User: A phenylalanine on one helix of my target, a PaaI family thioesterase from Rhodovulum sulfidophilum, sits among the loops of a designed nanobody.

The target sequence is: MEIAERHSNAEGRMHGGVIASLLDAACGLPVRFIAPETDLVRAVTLTLSVSYIAAPKGPRVRATGRITGGGHRLVFSSGEVRDTDGRLIATATGSFKRLAPAAPGPTSKEPT

The starting nanobody is: QVQLVESGGGSVQAGGSLRLSCAASGYISRNSIFGWFRQAPGKEREGVAALIAGSGRTYYADSVKGRFTVSLDNAKNTVYLQMNSLKPEDTALYYCAAVFVFTLGFLDPDAYDYWGQGTQVTVSA

Co-folded model of the target and the binder:
């Protein structure tokens, strides 16, 4: 009984830097996956504002994100991290820039 | 409140086809993800197919790739699972699931917040 509890506690702790990295991914992934292009779009983080709410109690957390606004190139997103009991651990808001596809264009010059 | 109602289950012989439907009441947004899951007797619930509403991207378990197709009719708020070339091992209770925020783990039941009651699919040899 006591041995199982010690192992769980030792494996479950997450530091604030890890939580921020999860929130960057959670906010950014919908920007990449929810785009009109058929291939995954590359994107870069412009801003990310994180609020730390509570310490995680276990080893597992769930990060979720959603697009909240913007246009095709500049996209706003929000994210949450919750533990397995649904307790809110941290939140974030962020802005992202979708990059042009890396696929080669023809050698033709693009009009401006 | 979100509700998911599956239909279209039934009995079919191996090699046959069925189309499952999942009518969703409530708001569907570009951030929504839909999943189909199944649970055979004595087995764990497993992900079968998933669809991202905002892009139409789809994901499939290896065991059903090429045979099953998930789709969404936005006008009817209905998700479909077309099941072709059915095998006896496809026999299971099939569930529709949804989540209205973006998350990874498209075939992971823990990623989904809303669940239907399930519809039985039985495939005879």

How should I read this interface?

Reply: That phenylalanine is target F33, numbering each chain sequentially rather than by an antibody scheme. The site spans its helix, a nearby loop and the strand from R62 to I67. All structures and outcomes here come from a prediction model, and real binding may differ.

User: Binder R57, in CDR2, hydrogen-bonds to the backbone of target F33, T38 and D39 and rests against D39 and L40. Is R57->D expected to enhance or reduce affinity?

Reply: It is expected to reduce it sharply, and no reliable complex emerges. Aspartate is short, cannot donate those bonds and probably repels target D39.

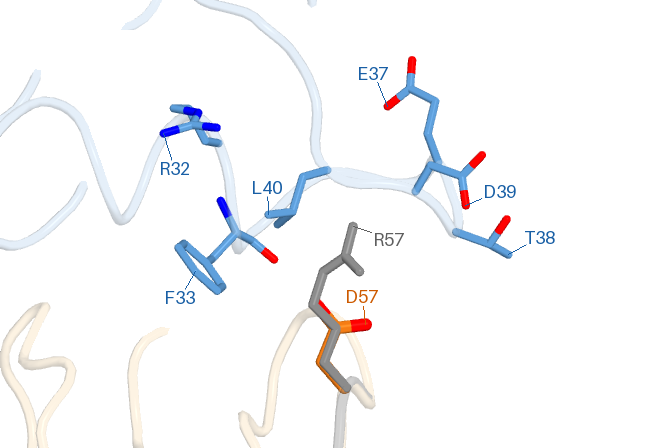
R57->D overlaid on the earlier pose near target F33, T38, D39 and L40, with the old side chain gray, the new one orange and target residues blue. Dashes in these pictures mark polar contacts in a single prediction; only those that persist from model to model count as bonds in the text.

User: In CDR3, D113 forms a salt bridge with target R62. What would D113->W do to binding?

Reply: Probably weaken it greatly. The model cannot settle on a pose, perhaps because of the bulky ring, the lost charge, or both.

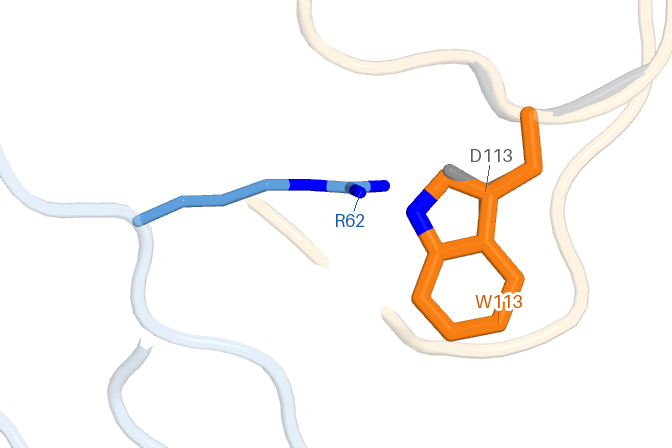
D113->W overlaid on the earlier pose beside target R62.

User: S55, in CDR2, hydrogen-bonds to the backbone of target F33. Is S55->H tighter, looser or the same?

Reply: Much looser, by prediction, with no dependable placement. Histidine may be too large to sit where serine meets the backbone.

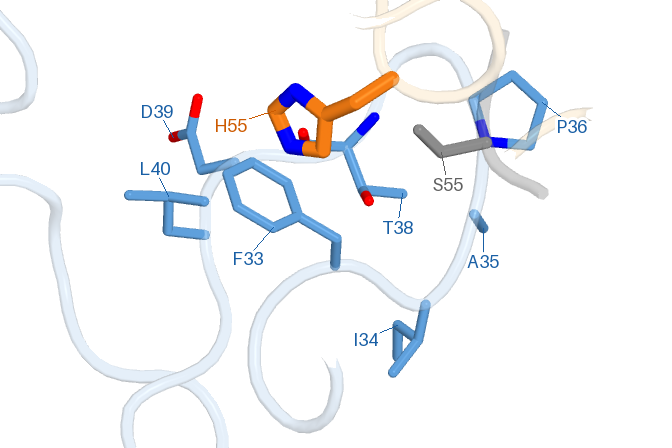
S55->H with target F33, I34 and residues of the following loop.

User: S29, in CDR1, makes no lasting contact. How does S29->D fare against the starting design?

Reply: It fares better in the model and becomes the current lead. D29 forms a salt bridge with target R66, and the backbone of binder F100 gains a hydrogen bond to that arginine. The complementary charge likely helps anchor CDR1.

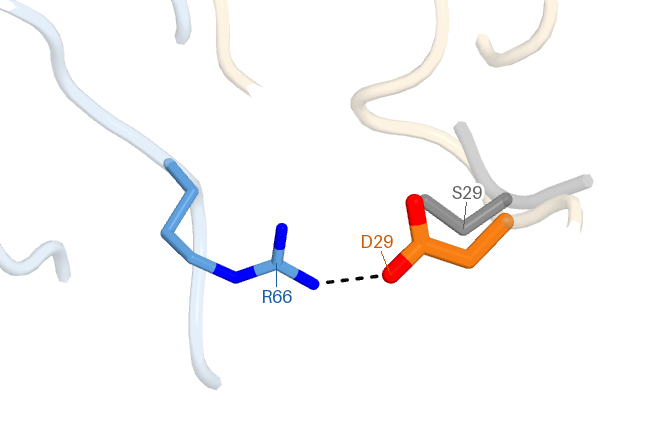
S29->D beside target R66.

User: The next candidate combines N31->V and L104->F. N31, in CDR1, lies against target R66 and bonds to the I67 backbone, while L104, in CDR3, touches target L29 and F33. Enhancing or reducing?

Reply: Expected to be strongly reducing, with no trustworthy pose. Valine lacks a hydrogen-bonding side chain and phenylalanine may crowd the helix, but their effects cannot be separated.

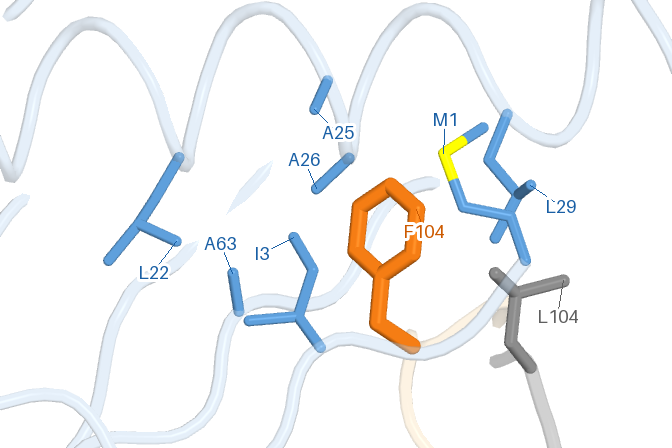
L104->F among target M1, A25, A26, L29 and A63.

User: What about N31->Q alone, replacing the same asparagine beside target R66 and I67?

Reply: It probably strengthens binding, and this candidate takes over as the current lead. Q31 keeps the bond to the I67 backbone and lies against target I34, R66 and I67. The extra methylene seems to add reach while preserving the amide. Binder Y59 also meets target F33, and binder T103 bonds to the target A63 backbone.

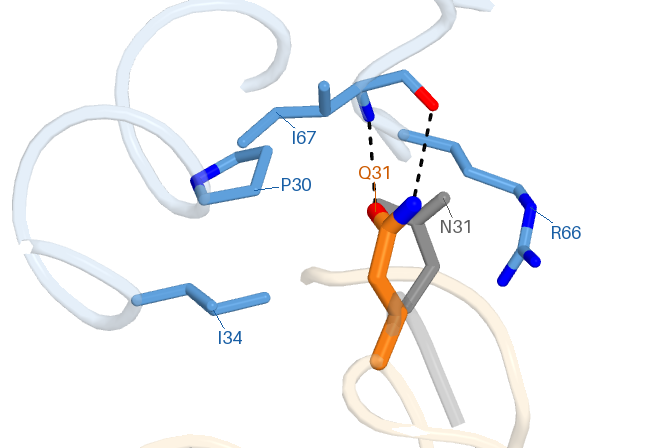
N31->Q with target P30, I34, R66 and I67.

User: Binder R30, in CDR1, now only grazes target I34. What is the verdict on R30->W?

Reply: Looser, according to the model. The tryptophan settles against target I34 and I67, while binder R57 loses its bond to the F33 backbone. Added hydrophobic contact does not pay here, and the contacts leave the reason unclear.

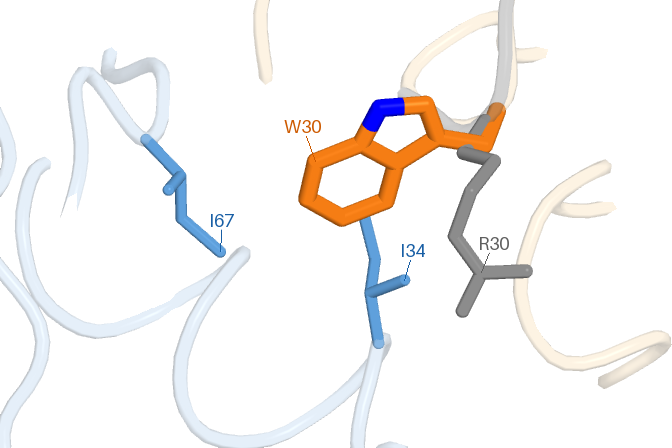
R30->W beside target I34 and I67.

User: F102, in CDR3, nestles against target L29, P30, F33 and I34, and its backbone pairs with that of G65. How does F102->S compare with the current lead?

Reply: It fares far worse, with no credible complex predicted. Serine could still pair through its backbone, so the likely loss is the ring filling that hydrophobic patch.

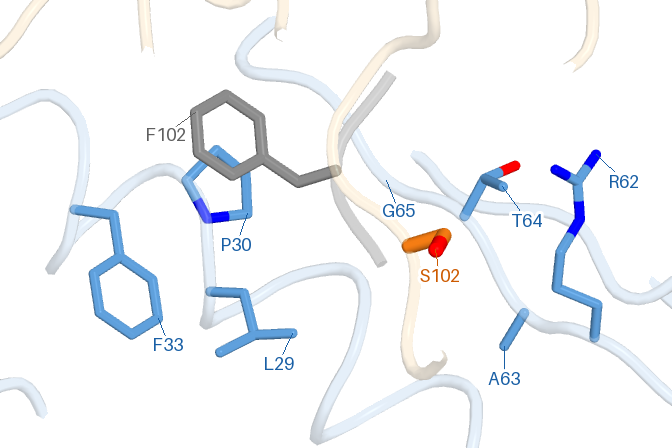
F102->S with target L29, P30, F33 and G65.

User: Y27, in CDR1, just brushes target R66. Does Y27->F enhance or reduce affinity?

Reply: It is expected to do neither. F27 makes no persistent contact, which suggests the hydroxyl contributes little.

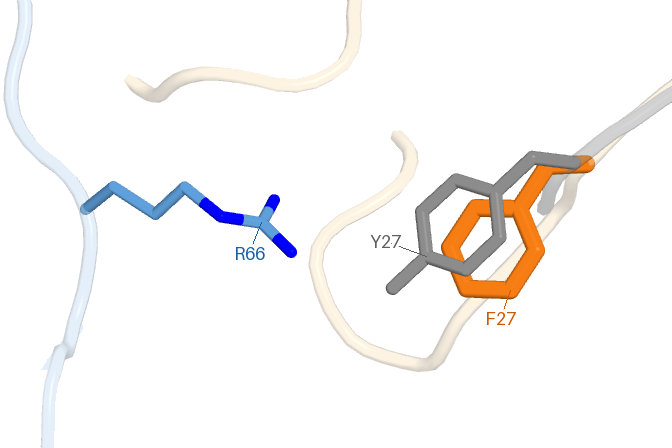
Y27->F near target R66.

User: Y59, in CDR2, leans on target F33. What would you expect from Y59->W?

Reply: Probably no real change in binding. W59 leans on F33 too, so either ring seems adequate. Binder R57 loses its bond to the F33 backbone here as well, making that loss a poor explanation for R30->W.

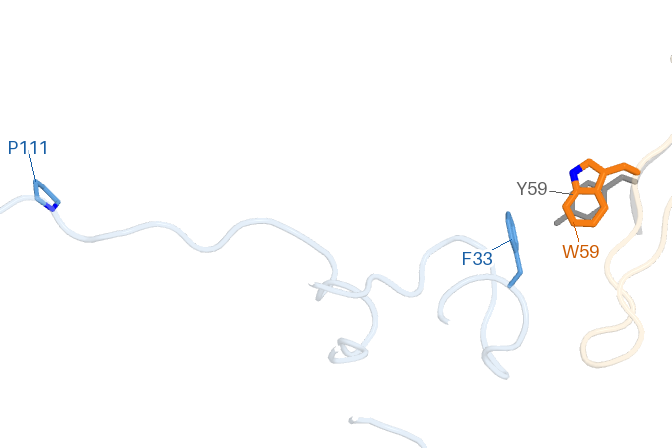
Y59->W with target F33 and P111.

User: Take V99->I with T103->P, both in CDR3. V99 skims target R62, and T103 bonds to the target A63 backbone. Tighter, looser or the same?

Reply: Tighter, as modelled, and both mutations enter the current lead. I99 has no stable contact, and P103 lightly touches target L29, A63 and T64. Binder L104, however, gains target A25, A26 and A63. Proline may shape the loop to seat that leucine, though neither mutation is tested alone. Binder Y59 leaves F33 and the D113 salt bridge disappears, so that bridge looks dispensable.

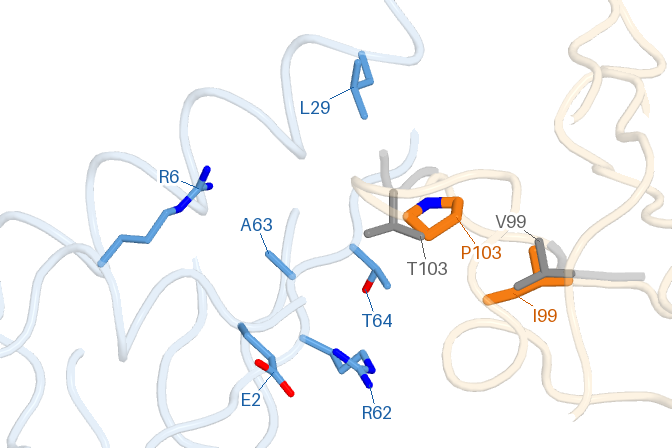
T103->P and V99->I near target L29, R62, A63 and T64.

User: Binder D29 pairs with target R66, and Q31 contacts target I34, R66 and I67. How does a candidate with D29->S and Q31->D fare?

Reply: It fares worse in the prediction. S29 loses the salt bridge, and D31 only grazes I34, without the bond to I67. Binder I52 and F106 also leave target F33. Shifting the acid two places apparently fails to replace those contacts, though either mutation could be responsible.

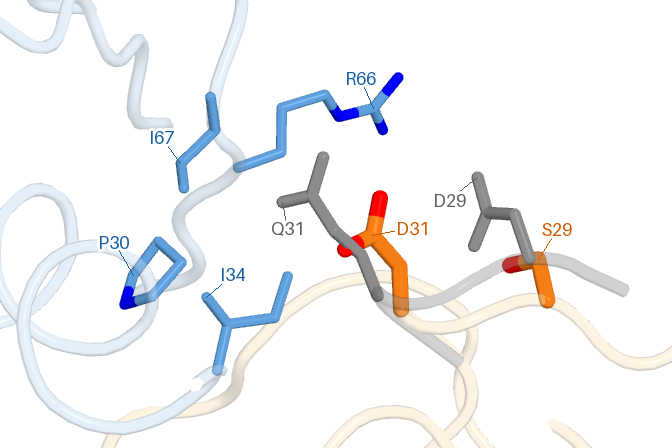
Q31->D and D29->S near target I34, R66 and I67.

User: A111, in CDR3, makes only glancing contact with target R62. Is A111->S enhancing or reducing?

Reply: Expected to be neither, so it is not kept. The S111 backbone bonds to R62 and the D113 salt bridge returns, again suggesting that contacts with this arginine add little.

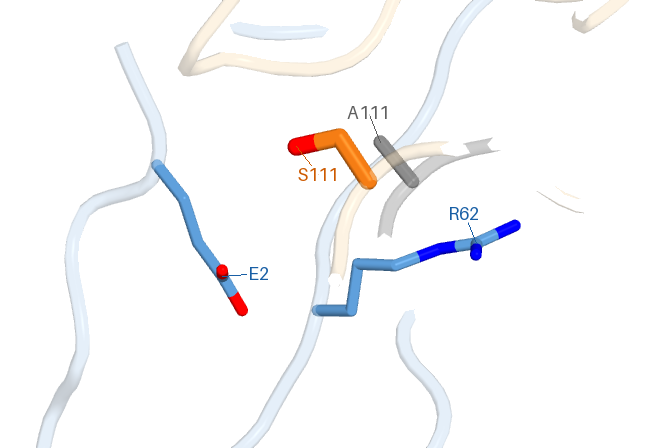
A111->S with target E2 and R62.

User: Binder Q31 spans target I34, R66 and I67. What would Q31->N do on its own?

Reply: Probably weaken binding. N31 retains R66 and the bond to the I67 backbone but no longer lies against I34 or I67. This mirrors the earlier lengthening and supports the idea that glutamine's reach matters.

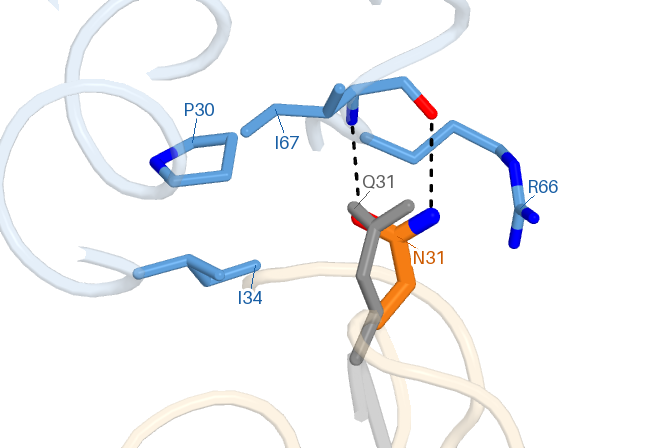
Q31->N with target P30, I34, R66 and I67.

User: V101, in CDR3, rests on target T64 and R66. Your verdict on V101->G?

Reply: About the same, in the model, so valine stays. Glycine only skims target G65 and R66. Several contacts go, including binder F100's bond to R66, while binder S55 and R57 gain contacts with target A35. The valine side chain appears nonessential, or those gains compensate.

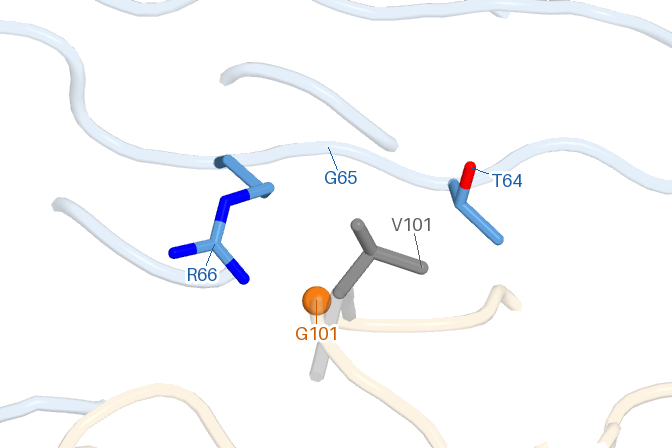
V101->G along target T64, G65 and R66.

User: Now V101->D with F106->S, replacing that valine on target T64 and R66 and a CDR3 ring on target F33. How does this candidate fare?

Reply: Far worse, by prediction, with no convincing pose. Since glycine is tolerated at 101, losing valine is unlikely to be the whole cause. An acid against the strand, the missing ring, or both may be to blame.

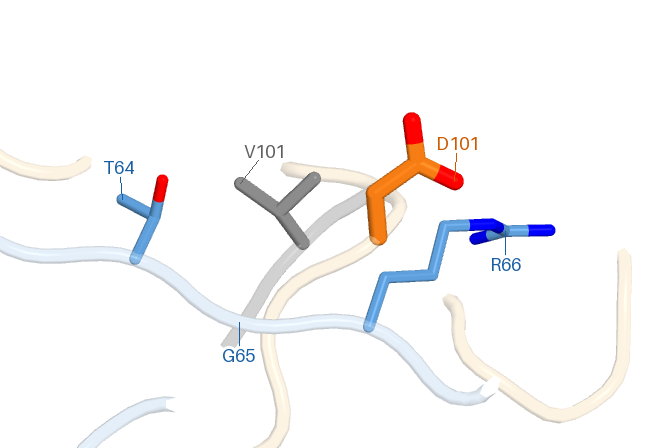
V101->D overlaid on the earlier pose beside target T64, G65 and R66.

User: A53, in CDR2, has no consistent target contact. Does A53->V enhance or reduce affinity?

Reply: Expected to do neither. V53 also stays clear of the target, probably explaining the indifference, although binder L104 loses touch with target M1.

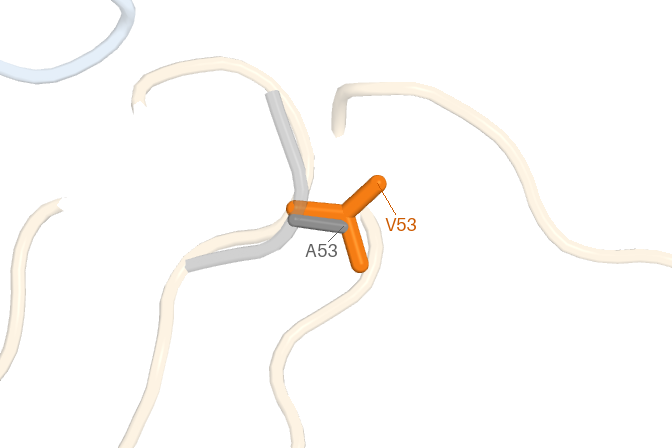
A53->V, with no target residue close enough to draw.

User: Which design comes out best overall?

Reply: The one carrying S29->D, N31->Q, V99->I and T103->P. It is predicted to bind far better than the start, with a confidently modelled interface.

Its sequence is: QVQLVESGGGSVQAGGSLRLSCAASGYIDRQSIFGWFRQAPGKEREGVAALIAGSGRTYYADSVKGRFTVSLDNAKNTVYLQMNSLKPEDTALYYCAAIFVFPLGFLDPDAYDYWGQGTQVTVSA

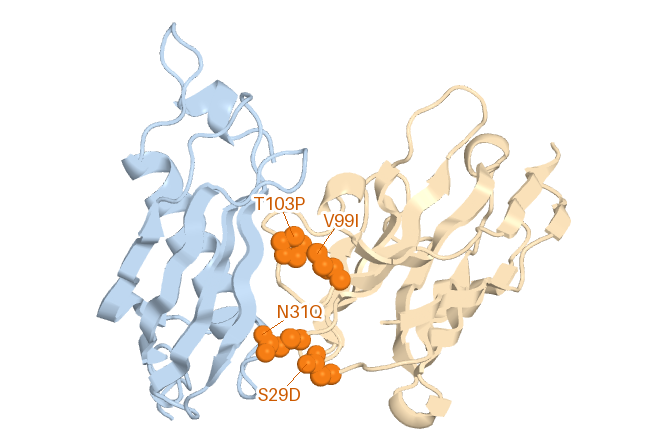
The final complex, with the target pale blue, the binder pale orange and side chains that differ from the start as orange spheres.

User: So what does this target want from a binder?

Reply: The predictions favor hydrophobic cover for the helix, with polar anchors around it. Binder F102 supplies an aromatic ring against target L29, P30, F33 and I34 while pairing with the G65 backbone. Binder L104 reaches target M1, A25, A26, L29 and A63 in a loop carrying I99 and P103, and binder I52 and F106 flank target F33.

In CDR2, they favor a small hydrogen-bonding residue at 55 and arginine at 57, both addressing the target backbone. In CDR1, they favor an acid at 29 for target R66 and the long amide of glutamine at 31 for target I34 and I67. Binder D110 also pairs with target R60, though no mutation tests it.

Binder positions 27, 53, 59 and 111 tolerate the conservative changes tried, and 101 tolerates glycine. The predictions argue against an acid at 57, histidine at 55, tryptophan at 30 or 113, a shorter side chain at 31 and loss of the ring at 102. They also disfavor N31->V with L104->F and V101->D with F106->S, each judged only as a pair.